Mutating a nanobody against a Parcubacteria nucleotidyltransferase domain

The target is a polymerase beta nucleotidyltransferase domain-containing protein from the unclassified Parcubacteria group, and this sequence may cover just one domain of it: MIKDEYIQQIKKVVEQVLGKKKVKVFLFGSATRQERFHDCGLGLVGKVSKPDVRRLQSIFEESVLPYKVDVVDFNQVSAVFKQNVFKQPIIWIKR

The starting binder is a 113-residue nanobody: QVQLVESGGGLVQPGRSLRLSCAASGYTLENKDVAWYRQAPGKQRELVASINFVDLTKYADSVKGRFTISRDNGKNTVYLQMNSLKPEDTAVYYCNVLKRDYWGQGTQVTVSS

The two are predicted to dock like this:
């Protein structure tokens, strides 16, 4: 499971890029349930823009975070993918 | 064509202050992990201070309370404010972008009576 110190750093990036926007943000995938993982999903719902997705992805790719952070616009994923994600634990970053 | 250019070094008396600058071209320092290192003659290069992609800072014990790392995104520059300088701070100071392993050429700081 992802450590709180990294959750707080991810929260800071999200507030910098999306703090005033009507976008909800959550962590999903193996990082929310498994002791060992390489990736975590960062799910965005609401008024999501492509420039903001690209900015978030760039910040995380260039960071020293020990995980690959995949930024996912949930307006652009299949209903089956949404169902599978929401059947598992998630961690809310920004409501 | 990434360049990191350190500046602001010089010869100063003990107890004085200097402000080092690391200006980047061809690369944006905002939300990047940047550090200052120093190397005195005959010694290994050591970490002095770092500022991470969300502006969390870390300092070597030998400089805590005297040095402050900061970032000005408008000028694409990272600073090292060095107060209460001691002869032991004499070294070449280098700026480094950790993820990319970019280095500047260094700036000399000499603290001497």
């Amino acid at each position: 499971m992802i450590k709180d110190e990294y959750i707080q750093q991810i929260k800071k990036v999200v507030e910098q890029v999306l703090g005033k926007k009507k976008v909800k943000v959550f962590l999903f995938g193996s990082a929310t349930r498994q002791e060992r993982f390489h990736d975590c999903g960062l799910g965005l719902v609401g008024k999501v823009s492509k420039p903001d997705v690209r900015r978030l992805q760039s910040i995380f790719e260039e960071s020293v975070l020990p995980y690959k952070v995949d930024v996912v616009d949930f307006n652009q994923v299949s209903a089956v993918f949404k169902q599978n994600v929401f059947k598992q634990p998630i961690i809310w970053i920004k409501r | 064509q990434v360049q990191l250019v350190e500046s602001g070094g010089g010869l100063v008396q003990p107890g004085r202050s200097l402000r080092l600058s690391c200006a980047a071209s061809g690369y944006t320092l905002e939300n990047k992990d940047v550090a200052w290192y120093r190397q005195a003659p005959g010694k290994q290069r050591e970490l002095v201070a770092s500022i991470n992609f969300v502006d969390l800072t870390k300092y070597a014990d030998s400089v805590k309370g005297r040095f402050t790392i900061s970032r000005d995104n408008g000028k694409n520059t990272v600073y090292l404010q060095m107060n209460s300088l001691k002869p032991e701070d004499t070294a070449v100071y280098y700026c480094n972008v950790l993820k990319r392993d970019y280095w500047g050429q260094g700036t000399q700081v000499t603290v001497s009576s």

The site spans helical residues of the target, including Q9, K12, V13, Q16, I59 and E62, plus its S63-V64-L65 loop. All structures and binding outcomes here come from computation, with nothing measured. Numbering runs sequentially along each chain, with no antibody scheme, and residues belong to the binder unless I label them as the target's.

First, N31E: predicted binding falls sharply. N31, in CDR1, hydrogen bonds to target Q16 and rests against target I59, while the mutant has no reliable docked position. Glutamate is longer, charged and has no side-chain hydrogen bond donor, so it probably fits badly between an amide and a hydrophobic side chain. The starting sequence remains the working design, the base for each mutant until something beats it.

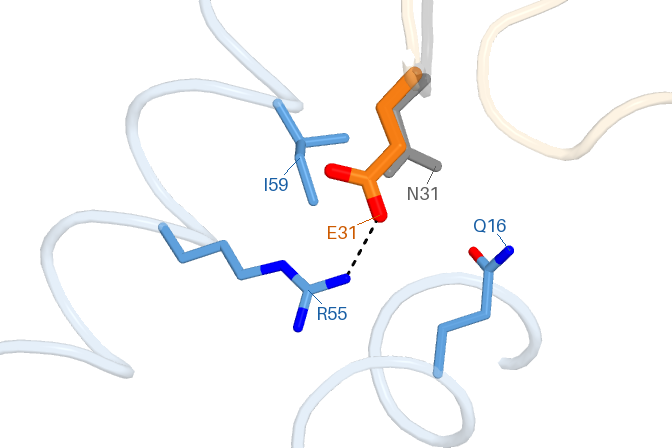
N31E beside target Q16, R55 and I59, with the old side chain gray, the new one orange and target residues blue. In every panel, a dashed line is a polar contact in that particular model; a bond that most other predictions lack is treated as absent in the text.

F53S+K99H+R100K against the working design: a large predicted advantage to the working design. F53, in CDR2, lies across target Q9, V13, S63 and L65. In CDR3, K99 leans on target E62 and R100 forms a salt bridge with it. Serine gives up hydrophobic surface and histidine most of a positive charge, but with no trustworthy model of the complex I can't divide the blame.

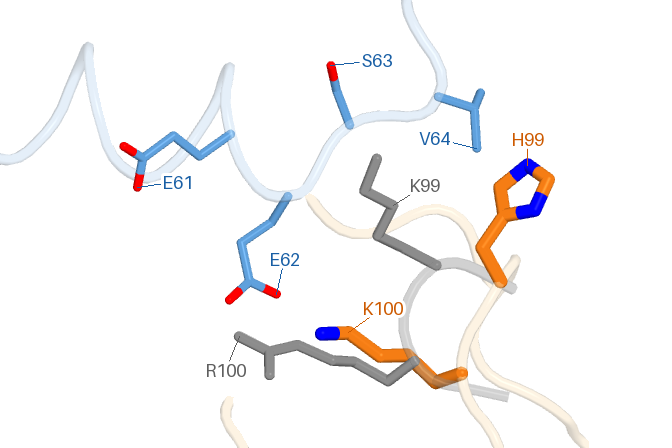
K99H and R100K, overlaid on the earlier pose, with target E61, E62, S63 and V64.

Modelling E30K+F53L+R100I shows it hurting binding badly, with no settled placement. E30 pairs with target R55 and hydrogen bonds to target Q16, so lysine brings like charges together. Isoleucine cannot keep R100's salt bridge to target E62, and leucine shrinks the side chain at 53. Any of these could contribute.

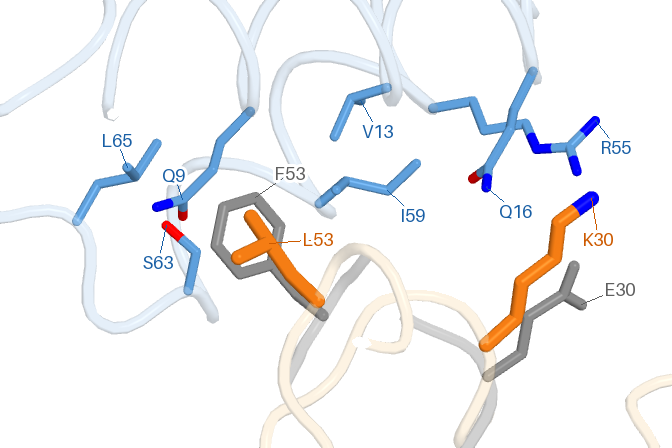
F53L and E30K among target Q9, V13, Q16, R55 and L65.

With K32R+F53V+R100Y, expected binding goes way down and the docking becomes uncertain. K32 and R100 both meet target E62. Arginine keeps the charge at 32, but tyrosine removes it at 100, and valine may be too short for the patch F53 covers.

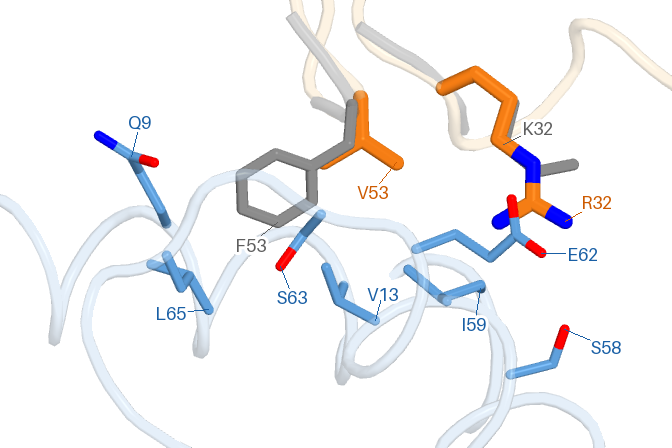
F53V and K32R, overlaid on the earlier pose, near target Q9, V13, E62 and L65.

L56F versus the working design: the prediction favors the working design. L56, in CDR2, touches target Q9, and phenylalanine keeps that contact while also reaching target K12. The contacts don't explain the loss, but they do show that touching more of the target is not automatically an improvement.

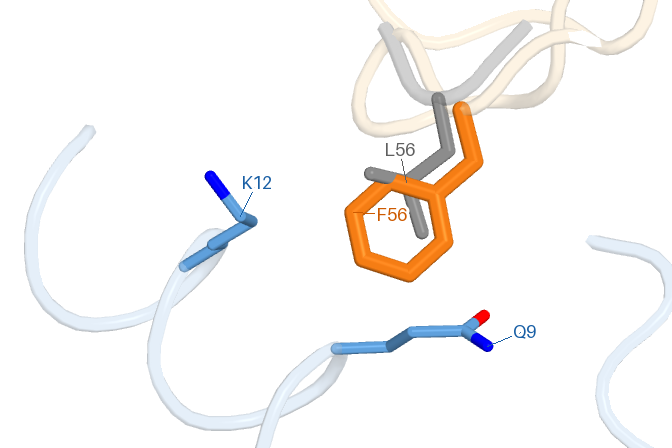
L56F next to target Q9 and K12.

V34I+F53L+D101N, once evaluated, helps predicted binding and becomes the working design. Positions 34 and 101 have no consistent contact with the target before or after. L53 keeps the contact with target V13 but drops those the ring made with target Q9, S63 and L65. A smaller hydrophobic residue may seat more easily, or the other two mutations may adjust the nanobody's loops; none is tested alone. Since leucine is acceptable here, the earlier loss with E30K+F53L+R100I more likely comes from its charge changes.

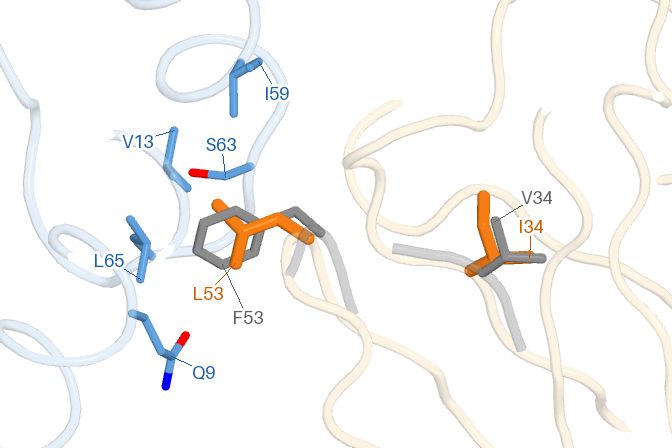
F53L and V34I with target Q9, V13, I59, S63 and L65.

For D33F+L56R+K99N, computed binding drops steeply, and no convincing complex forms. D33 sits against target V64 and hydrogen bonds to its backbone, a bond the phenylalanine side chain cannot make. The mutant also puts a charge where L56 meets target Q9, and shortens and neutralizes K99, which now lies along target E62 and V64.

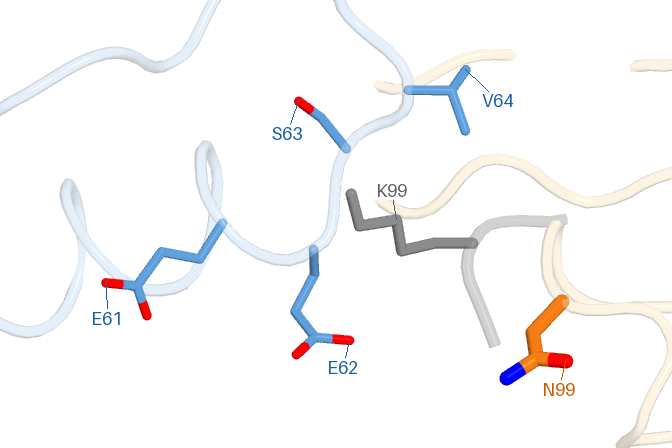
K99N, overlaid on the earlier pose, beside target E61, E62, S63 and V64.

Between N52M and the working design, the modelled advantage goes heavily to the working design. N52 in CDR2 hydrogen bonds to target Q9 at this stage. Methionine presumably gives up that bond without a useful replacement, and the mutant cannot be placed with confidence.

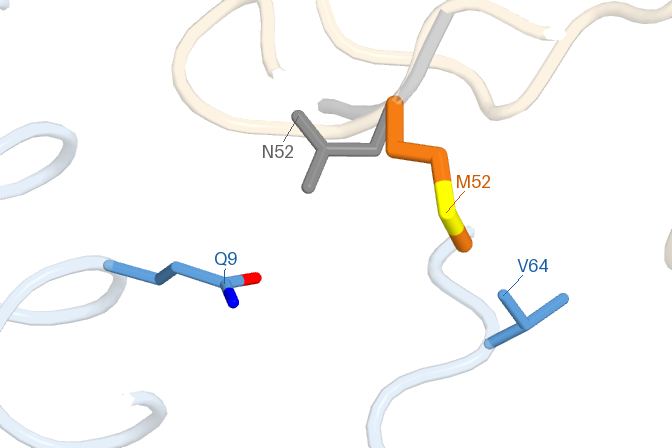
N52M, overlaid on the earlier pose, with target Q9 and V64.

Evaluating Y27H predicts serious harm to binding. Y27, in CDR1, hydrogen bonds to target E62. Histidine can also donate a hydrogen bond, but it is shorter and may not reach the carboxylate, though the mutant's geometry is too uncertain to check.

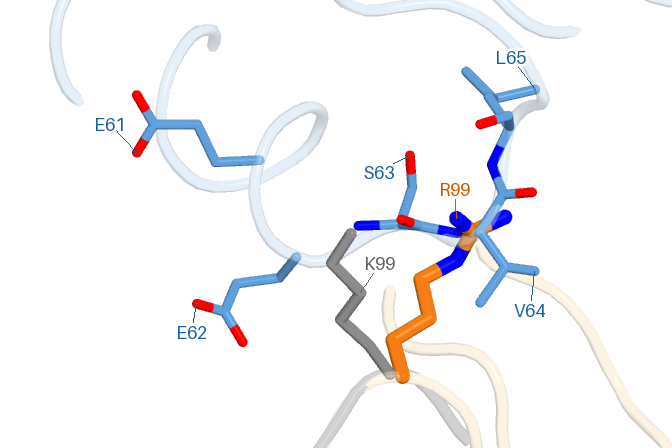
Y27H and target E62.

On K32R+N52E+K99M: predicted binding is much lower, with no dependable pose. K99M keeps a long chain that could lie on target V64 but removes the charge near target E62. N52E puts an acid in place of the amide bonded to target Q9, and K32R brings a bulkier head next to target E62. Their effects can't be separated.

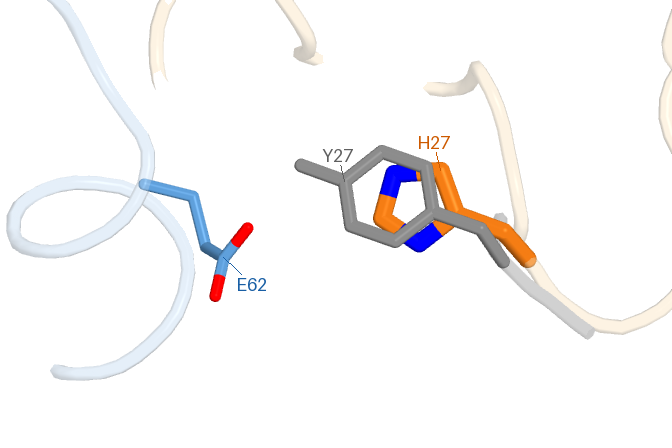
Y27H and target E62.



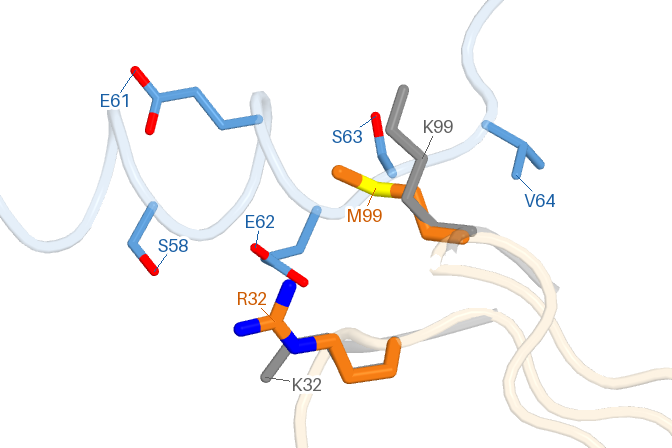
K99M and K32R, overlaid on the earlier pose, near target S58, E61, E62 and V64.

R100T against the working design: the working design wins the prediction by a wide margin. Threonine is too short and too neutral to keep the salt bridge to target E62, and the nanobody no longer docks in a defined way. As a single mutation, this is the clearest evidence that R100 matters, and it fits the losses in the earlier mutants that replace it.

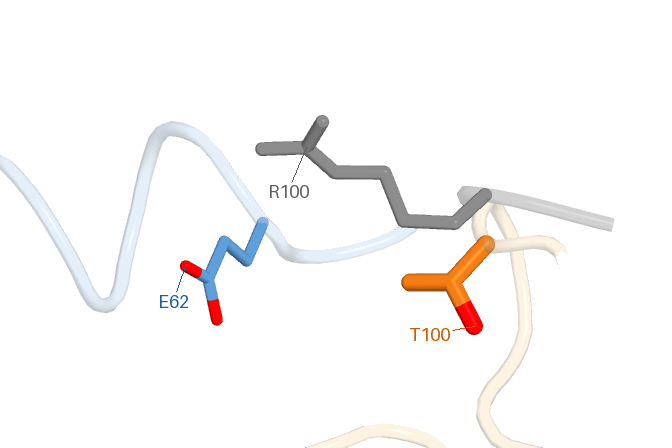
R100T and target E62.

Modelling N52F shows it helping binding, so it joins the working design. Position 52 trades its hydrogen bond to target Q9 for packing against target V64. Its neighbors adjust too: D33 now touches and hydrogen bonds to target S63, and L53 moves from target V13 to target Q9. Meanwhile V54 leaves target Q9, and E30 loses its salt bridge with target R55. My reading is that a flat, rigid ring covers the valine well and settles the binder against the target's loop. Hydrophobicity alone can't be the reason, given how methionine fares here.

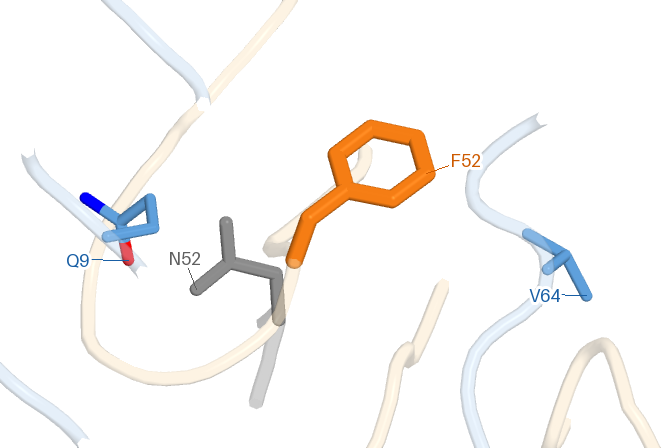
N52F with target Q9 and V64.

With L56G, expected binding plunges. In the updated working design, L56 nestles against target E5, Y6 and Q9. Glycine removes that side chain and loosens the backbone, either of which could explain why no clear binding mode emerges.

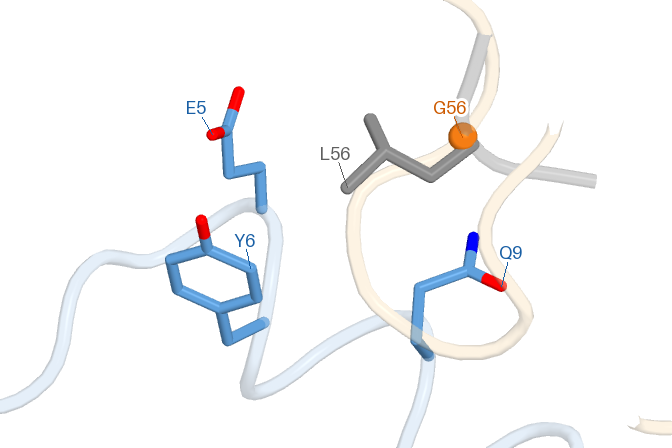
L56G, overlaid on the earlier pose, beside target E5, Y6 and Q9.

L56I versus the working design: a large computed advantage to the working design. Isoleucine matches leucine in size and greasiness, yet the mutant has no reliable placement. It branches closer to the backbone, which suggests that the fit against target E5, Y6 and Q9, or the conformation of CDR2, depends on leucine's particular shape.

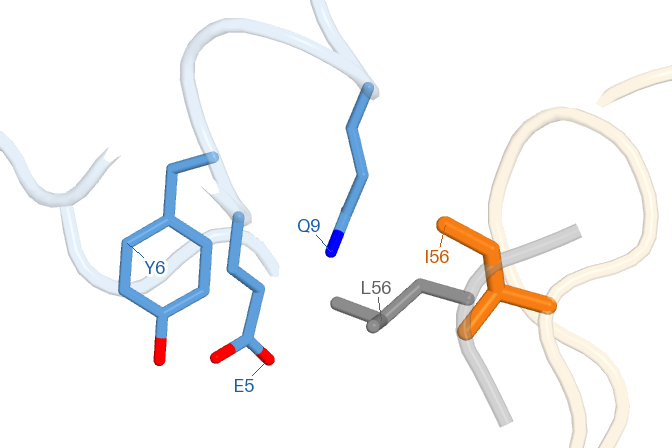
L56I beside target E5, Y6 and Q9.

E30R, when evaluated, hurts predicted binding severely and leaves the pose unresolved. By now E30 only grazes target Q16, so its direct contacts don't account for this. Repulsion from target R55, its former salt bridge partner, is a plausible cause and would apply to E30K as well.

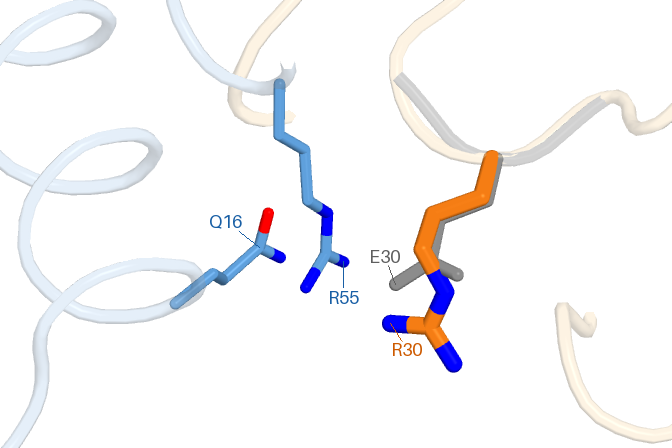
E30R, overlaid on the earlier pose, near target Q16 and R55.

For F52L+L53E+K99E, modelled binding goes far down, with no credible docking. F52L takes the ring off target V64. L53E puts a charge where leucine now rests on target Q9, S63 and L65, and K99E sets an acid next to target E62. Each looks unfavorable, but none is isolated.

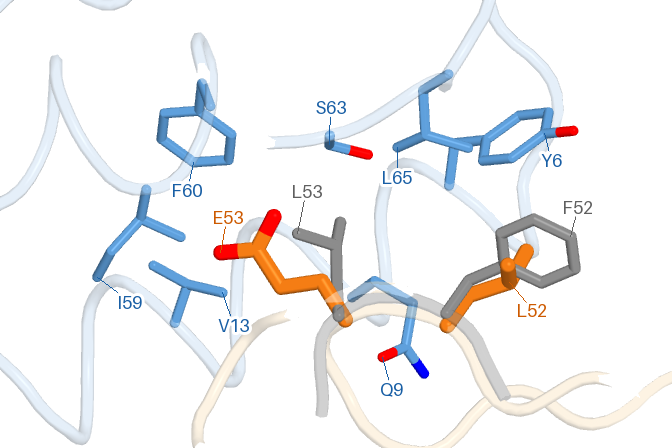
L53E and F52L, overlaid on the earlier pose, among target Y6, Q9, V13, S63 and L65.

Comparing D33M with the working design, the prediction strongly prefers the working design. D33 fits against target S63 and V64, hydrogen bonding to the serine and to the valine's backbone. Methionine is a poor substitute for a compact hydrogen bond acceptor, which is probably why the mutant finds no stable position.

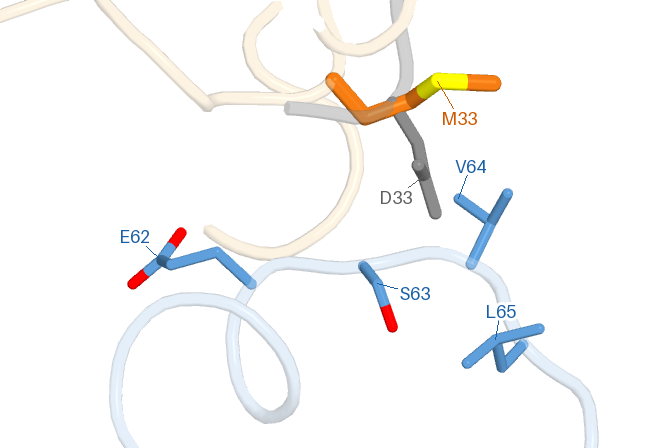
D33M with target E62, S63, V64 and L65.

Running D55Y+L56V+K58F predicts a heavy cost to binding and gives no well-defined complex. D55 hydrogen bonds to target Q9 and forms a salt bridge with target K12, while K58 pairs with target E5. Aromatic replacements cannot keep those charge pairs. However, valine at 56 branches like isoleucine and might cause the loss by itself.

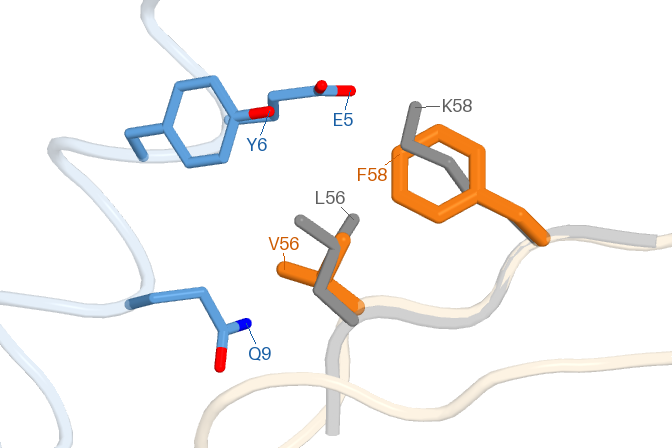
K58F and L56V, overlaid on the earlier pose, beside target E5, Y6 and Q9.

The best design overall carries V34I+N52F+F53L+D101N, has a confidently modelled interface, and is predicted to bind far better than the start: QVQLVESGGGLVQPGRSLRLSCAASGYTLENKDIAWYRQAPGKQRELVASIFLVDLTKYADSVKGRFTISRDNGKNTVYLQMNSLKPEDTAVYYCNVLKRNYWGQGTQVTVSS

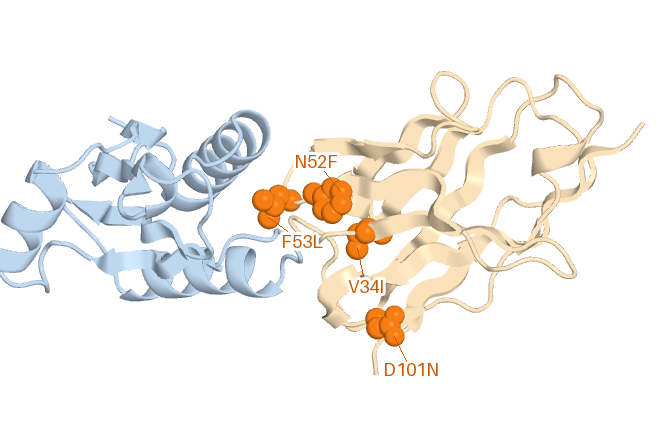
The whole final complex, with the target pale blue, the binder pale orange and side chains that differ from the start as orange spheres.

So the predictions favor a binder that surrounds target E62 with hydrogen bond donors and positive charge: Y27, K32, K99 and R100, with single mutations supporting tyrosine at 27 and arginine at 100. On the target's S63-V64-L65 loop, they favor a short acceptor, D33, alongside an aromatic ring at 52, with L98 and K99 also covering target V64. Leucine suits 53, though its credit is shared with I34 and N101.

Along the helix holding target E5 to Q16, the predictions favor leucine specifically at 56 and a neutral amide at 31. D55 and K58 complement target K12 and E5, although neither is tested alone. The changes to avoid are positive charge at 30, an acid at 31, methionine at 33 or 52, shorter side chains at 27 or 100, and reshaping 56, even by a swap as conservative as isoleucine.